# A nanobody against a phage head-tail connector

Our target was a phage gp6-like head-tail connector protein, of the kind that helps join a phage's head to its tail. The site was a largely helical surface with a neighboring loop. Every structure and binding outcome here was predicted by computer, and none was measured.

Here is the target sequence: MVVTLKEAKQYLRVDSSDEDESIVQFMCTAECLILDVSRRSAEELEAYEDIVRTAELYAIAYLYEHREEANHRAMTETLKYLLFSVRKEAF

And here is the starting nanobody: EVQLLESGGGEVQPGGSLRLSCAASGFTFRYDFMSWYRQAPGKQREWVSTITASGITYYAESVKGRFTISRDNAKNTLYLQMSSLRAEDTAVYYCAKLEFPDLRSSYSGPLKFYWGQGTLVTVKP

Predicted structure:
């Protein structure tokens, strides 16, 4: 996807490698969710870099701050909103 | 059902190399990110490496530059190439897959991992 581990850590203001496992997990979860919500391939999403970056960083930060919660509905609804203009229509 | 089957472990001298494999079934392998974890005796299971569905790789600092994660989507197989092995790399290595949240539900539950049985890597002192 478009967000790197370094970029995610800068966004979260994390200076060490102690949380790299969790942050990578959140990055991978965000990627899977964005692919699912947008109904696009990673290649197709290259054309929408700015929107995808916003959605990735949002999801990563949400998971980082809410990792103990059992319900991520607010995150997925927000992702649908952020990715509305990118979403591939189904016929 | 999800099944993950590790192989390729064994005994090796310090500085040696091993290649681990993980045969995956029961899910659409090419859509998922995959990870390796390890657990040394008396220690907690620790993250080693992750590869995304698109092939982007991430490594724990302790293995960066020595280990290479890869995948073969045609064979539904995850690999870990280990080189420059050290005594502290001695552990049982596990292949892992994360279950994705259900986007159609208002409740997704905590994130869950599926784990293989593990394969033992021993680096002799």
């Amino acid at each position: 996807m478009v967000v790197t581990l370094k970029e995610a850590k800068q966004y979260l203001r994390v200076d060490s490698s102690d949380e790299d496992e969790s942050i990578v997990q959140f990055m991978c979860t965000a990627e899977c969710l964005i692919l699912d919500v947008s109904r696009r391939s990673a290649e197709e999403l290259e054309a929408y870099e700015d929107i995808v970056r916003t959605a990735e960083l949002y999801a990563i930060a949400y998971l980082y701050e809410h990792r103990e919660e059992a319900n991520h509905r607010a995150m997925t609804e927000t992702l649908k909103y952020l990715l509305f203009s990118v979403r591939k229509e189904a016929f | 059902e999800v099944q993950l089957l590790e192989s390729g472990g064994g005994e090796v001298q310090p500085g040696g190399s091993l290649r681990l494999s993980c045969a995956a079934s029961g899910f659409t392998f090419r859509y998922d990110f995959m990870s390796w974890y390890r657990q040394a005796p008396g220690k907690q299971r620790e993250w080693v490496s992750t590869i995304t569905a698109s092939g982007i790789t991430y490594y724990a600092e302790s293995v960066k530059g020595r280990f290479t994660i890869s995948r073969d989507n045609a064979k539904n197989t995850l690999y870990l190439q280990m080189s420059s092995l050290r005594a502290e790399d001695t552990a049982v290595y596990y292949c892992a897959k994360l279950e994705f949240p259900d986007l159609r539900s208002s409740y997704s539950g905590p994130l869950k991992f599926y784990w293989g049985q593990g394969t033992l890597v021993t680096v002799k002192p």

I'll number each chain sequentially, without an antibody scheme. At the outset, the binder's framework, CDR1 and CDR2 lay along the target helix running through Val24 and Cys32, while CDR3 reached the target loop around Ala70. Each variant made its swaps in the best binder so far, which I'll call the parent sequence.

## CDR3 and the target loop

We began with Gly109 to Ser, and predicted binding remained comparable. Glycine had made a backbone-to-backbone hydrogen bond with target Ala70, which serine only grazed. A new salt bridge from binder Arg104 to target Asp36 may have compensated.

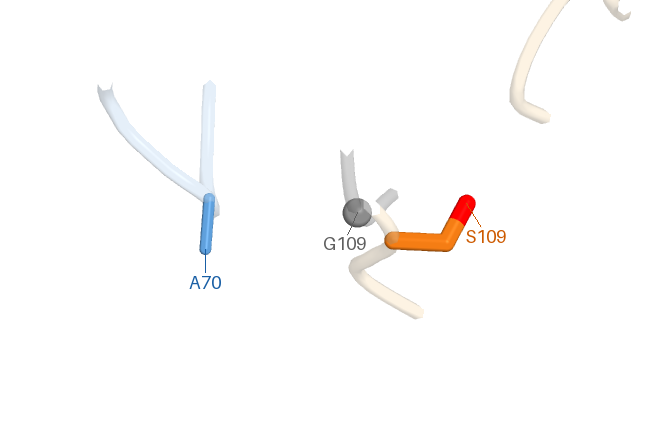
Gly109 to Ser beside target Ala70, with the old residue in gray, the new in orange and the target in blue. Dashes in these pictures mark polar contacts in a single prediction; the text goes by what most predictions agree on, which may be fewer bonds.

The next variant combined Leu103 to Phe, Gly109 to Leu and Leu111 to Val, and by the model's reckoning it matched the parent sequence. Leu103 had rested against target Leu33, Asp36 and Thr76, whereas phenylalanine kept only Leu33. Position 109 lost its hydrogen bond, and neither residue at 111 had a steady partner. Binder Tyr107 gained contact with target Asn71, perhaps offsetting the losses.

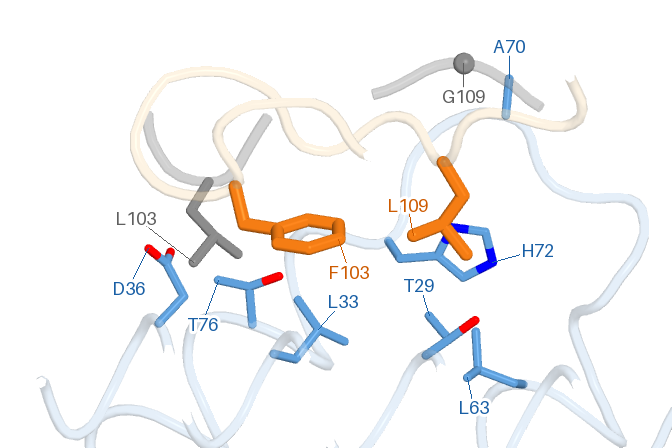
Leu103 to Phe and Gly109 to Leu, among target Leu33, Asp36, Leu63, Ala70 and Thr76.

With Tyr107 to Gly, Gly109 to Leu and Pro110 to Ser introduced, computed affinity held steady. The tyrosine and proline had only skimmed target Ala70, so presumably had little to lose. Leu109 traded the backbone bond for hydrophobic contact with target Leu63.

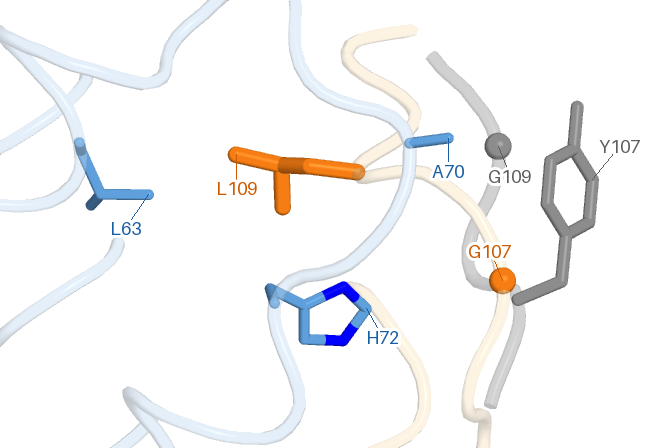
Gly109 to Leu and Tyr107 to Gly near target Leu63, Ala70 and His72, with the old binder overlaid on the new pose.

Leu103 to Pro, Ser106 to Pro and Gly109 to Leu together left the modelled interaction undisturbed. Pro103 retained only target Thr76, and positions 106 and 109 gave up their hydrogen bonds to target Asn71 and Ala70. The contacts didn't explain this tolerance.

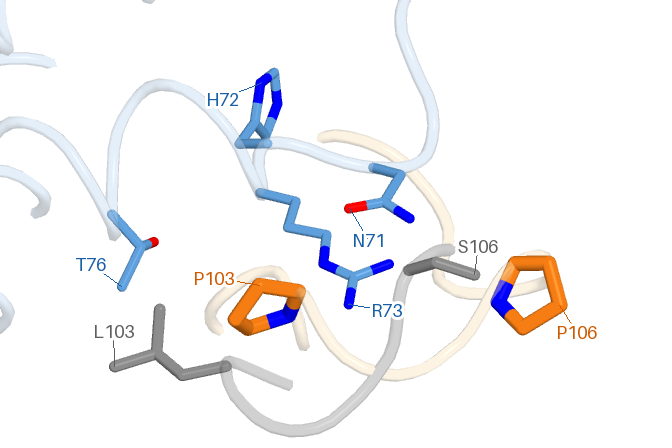
Leu103 to Pro and Ser106 to Pro near target Asn71, Arg73 and Thr76, with the old binder overlaid on the new pose.

Leu98 to Met rendered the binder neither more nor less potent in the prediction. Leucine had brushed target Thr29, and the similarly hydrophobic methionine brushed both Thr29 and Gln25.

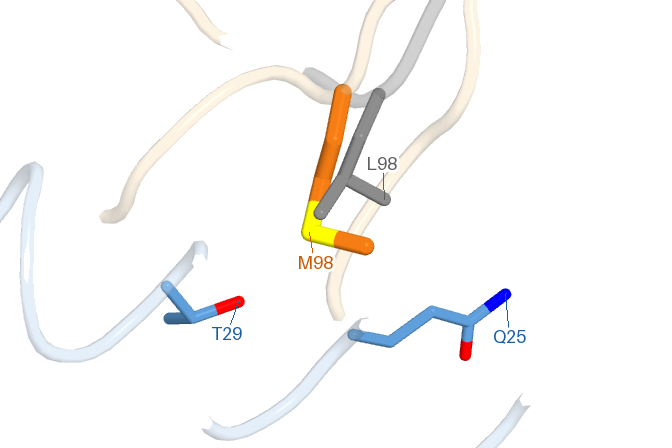
Leu98 to Met beside target Gln25 and Thr29.

After Ser106 to Thr, predicted binding again remained comparable. Threonine leaned on target Asn71 in place of the backbone hydrogen bond and let go of target Arg73, suggesting that those contacts were dispensable. The starting nanobody was still our parent sequence.

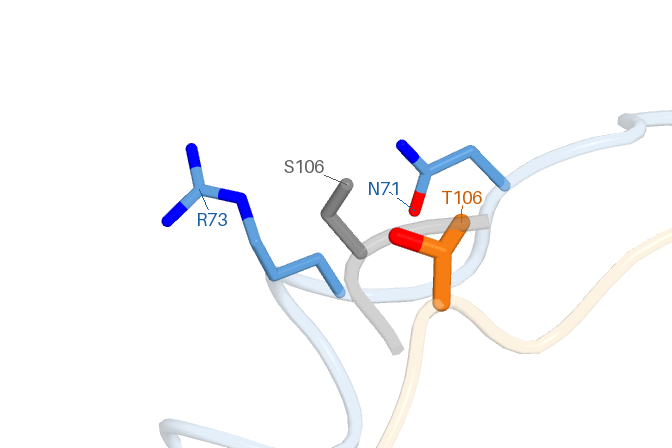
Ser106 to Thr beside target Asn71 and Arg73.

## The helical face and its borders

The variant with Phe33 to Gln, Tyr58 to Leu and Pro110 to Phe was, by the model's reckoning, a far weaker binder. Phe33 had covered target Cys28 and Cys32, and Tyr58 had covered target Leu5, Val24 and Met27, while Pro110 was peripheral. No reliable pose emerged. Stripping aromatic rings from a nonpolar surface was a plausible cause, though no swap could be singled out.

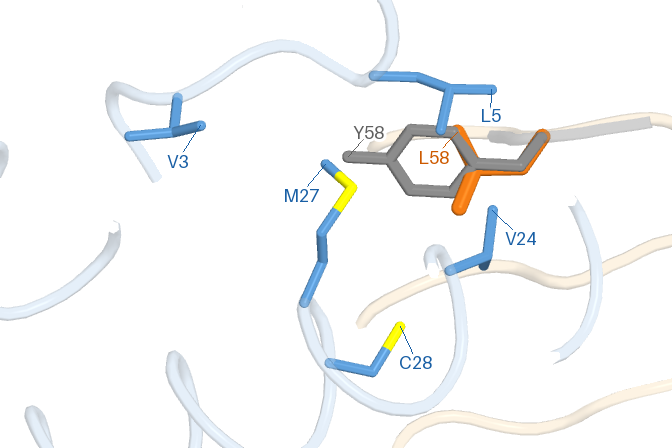
Tyr58 to Leu near target Leu5, Val24 and Met27, with the variant overlaid on the parent's pose.

With Thr50 to Met alone, predicted affinity fell. Threonine had sat against target Val24, and the variant could not be placed with confidence. The longer side chain may have lacked room against the helix.

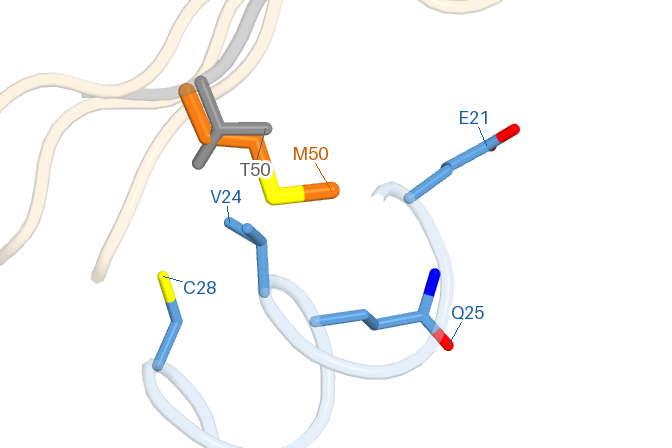
Thr50 to Met among target Glu21, Val24, Gln25 and Cys28.

Thr52 to Tyr, Ser106 to Tyr and Gly109 to Val together undermined the modelled interaction. Thr52 had lightly touched target Cys28 and Glu31, while the others had hydrogen-bonded to the target loop. Every swap added bulk, so crowding was possible, but the pose was too uncertain to tell.

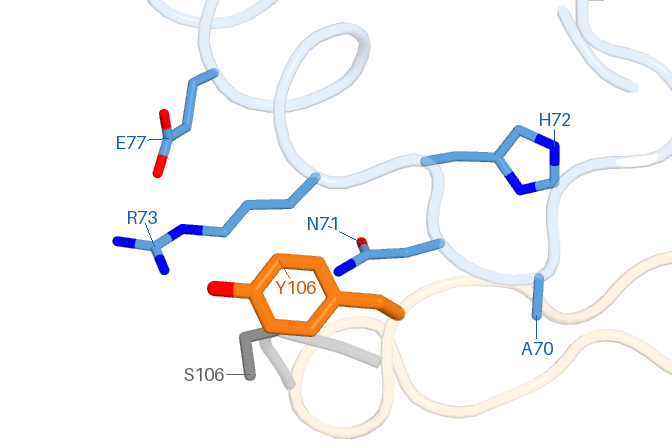
Ser106 to Tyr near target Asn71, Arg73 and Glu77, with the variant overlaid on the parent's pose.

Ala53 to Ile, Tyr107 to Gly and Leu111 to Pro rendered the binder far more potent in the prediction. Ala53 and Leu111 had lacked steady partners. Now Ile53 lay on hydrophobic target Cys32 and Leu35, and Pro111 met target Arg67, while Gly107 made no lasting contact. Binder Phe100 also moved from target Cys32 to Leu63 and His72.

Better hydrophobic coverage and a reshaped CDR3 may both have helped, but the swaps came together, so I can't divide the credit. This variant became the parent sequence.

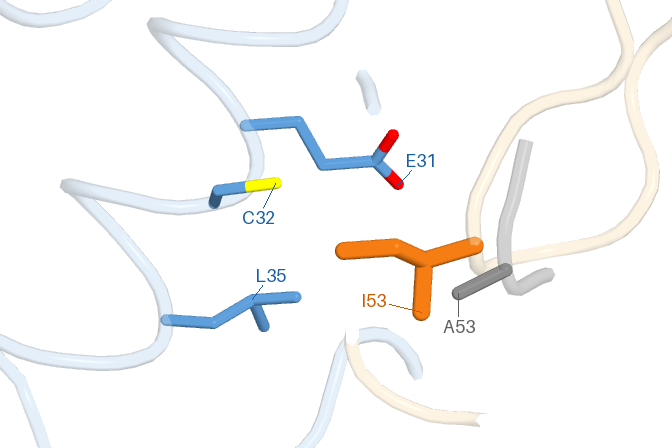
Ala53 to Ile beside target Glu31, Cys32 and Leu35.

After Leu103 to Pro on this new parent, predicted binding deteriorated. Leucine had nestled against target Leu33 and Met75, whereas proline reached only Thr76. Binder Phe100 and Asp102 lost contacts too. The same swap had been tolerated earlier in other company, so its cost apparently depended on the rest of the binder.

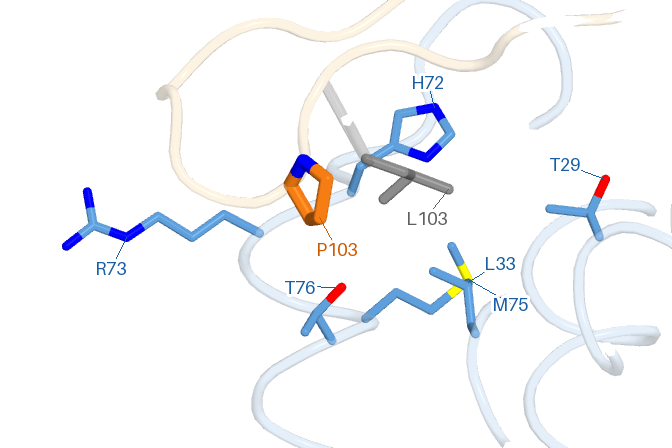
Leu103 to Pro among target Leu33, Met75 and Thr76.

The variant with Thr52 to Arg, Ile53 to Val and Pro110 to Tyr was computed to be a far weaker binder. Arginine kept threonine's contact with target Cys28, hydrogen-bonded to the target's Met27 backbone and formed salt bridges with target Glu31 and Glu56. Yet the shorter Val53 scarcely reached target Cys32 and Leu35, and binder Phe100 and Asp102 lost contacts with target His72. Position 110 stayed marginal. The new charge pairs apparently could not repay those losses.

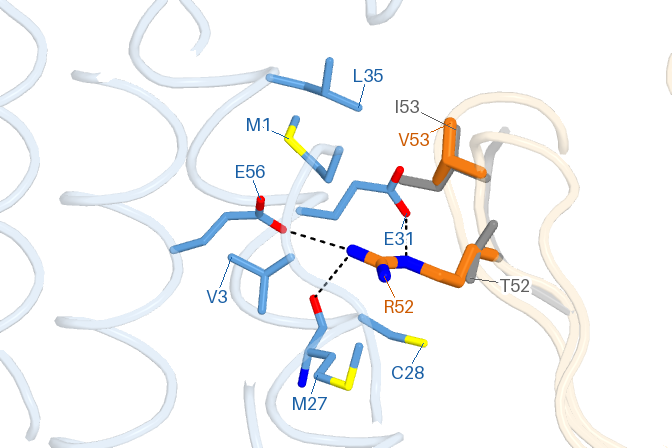
Thr52 to Arg and Ile53 to Val among target Met27, Cys28, Glu31, Leu35 and Glu56.

With Phe33 to Ile introduced, expected affinity fell. The ring had spanned target Cys28 and Cys32, but isoleucine held only Cys28. The pose shifted and, despite some new contacts, binder Tyr37 lost its hydrogen bond to target Gln25 and binder Ile53 slipped off target Cys32. Hydrophobicity alone seemed insufficient here without the ring's breadth.

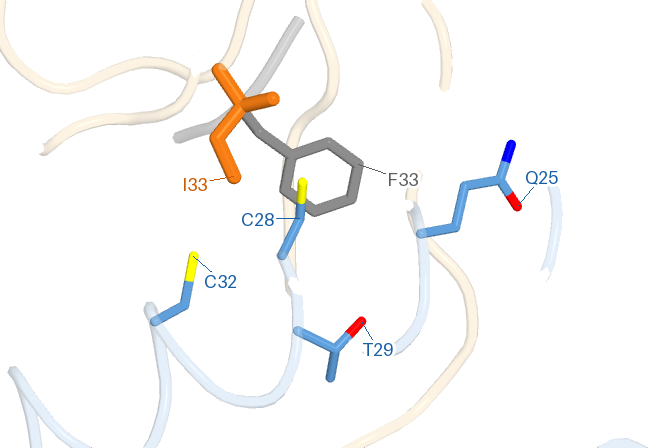
Phe33 to Ile among target Gln25, Cys28, Thr29 and Cys32.

Thr50 to Lys, Ile53 to Leu and Arg104 to Thr severely undermined the predicted interaction, leaving no trustworthy pose. Arg104 had had no steady partner, but Thr50 and Ile53 had both rested on the helix. Lysine may have been too long beside target Val24, as methionine seemed to be, though this variant didn't isolate it.

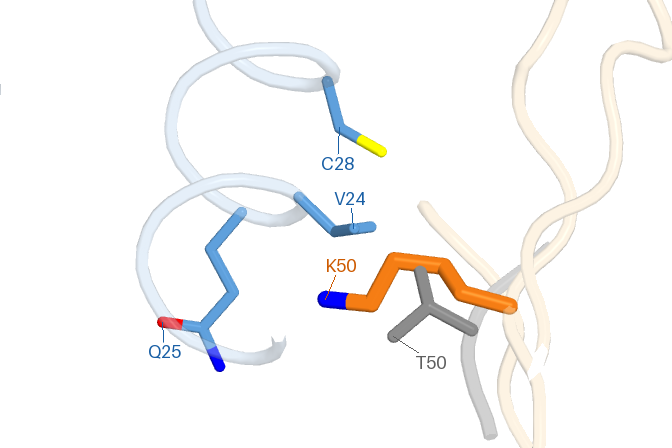
Thr50 to Lys beside target Val24, Gln25 and Cys28.

## Around target Ala70 and Glu31

Gly109 to Val made the binder less potent in the model. The backbone bond to target Ala70 disappeared, and binder Asp102 lost contacts with target Ala70, Asn71 and His72. Serine and leucine had been tolerated in the starting background, so either valine's branching near the backbone or the altered CDR3 may have made the difference. The parent sequence kept its glycine.

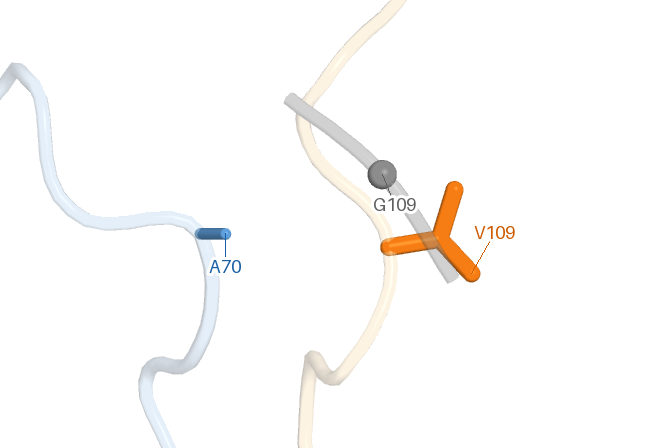
Gly109 to Val beside target Ala70, with the old binder overlaid on the new pose.

After Thr52 to Ser, predicted binding improved greatly. Threonine had pressed against target Cys28, while serine hydrogen-bonded to target Glu31. Binder Phe33 also gained target Gln25, and binder Ile56 gained target Met1. Dropping the methyl group probably freed the hydroxyl to face the carboxylate and let CDR2 settle. This swap was kept.

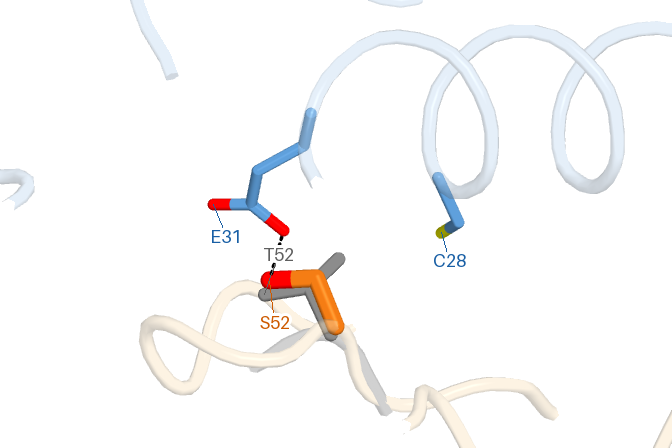
Thr52 to Ser beside target Cys28 and Glu31.

## The whole interface

The best design overall carried Thr52 to Ser, Ala53 to Ile, Tyr107 to Gly and Leu111 to Pro, and was predicted to bind far better than the start.

Here is its sequence: EVQLLESGGGEVQPGGSLRLSCAASGFTFRYDFMSWYRQAPGKQREWVSTISISGITYYAESVKGRFTISRDNAKNTLYLQMSSLRAEDTAVYYCAKLEFPDLRSSGSGPPKFYWGQGTLVTVKP

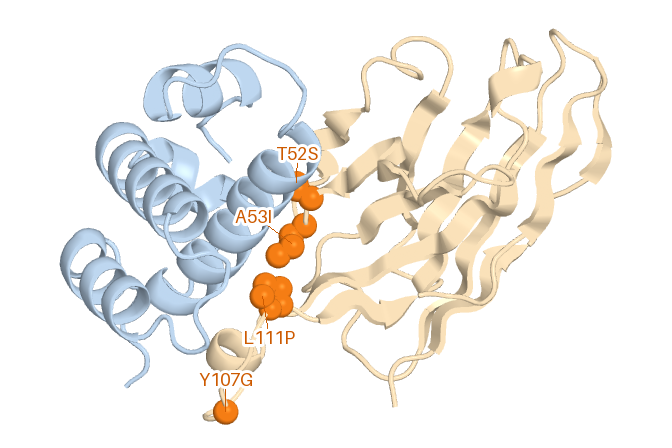
The final complex, with the target pale blue, the binder pale orange and the changed side chains as orange spheres.

So what did this target want? Along the helix, the predictions favored an aromatic ring at binder position 33, a compact threonine at 50 and a small hydrogen-bond donor at 52 facing target Glu31. The best design also placed hydrophobic Ile53 over target Cys32 and Leu35, with binder Tyr37, Trp47 and Tyr58 extending the aromatic surface. In CDR3, the predictions came to favor leucine at 103 and glycine at 109, with binder Phe100 and Asp102 holding the region around target His72.

They disfavored long side chains at binder position 50, variants with bulk at 52 and loss of the ring at 33. Once CDR3 had changed, proline at 103 and valine at 109 were also best avoided.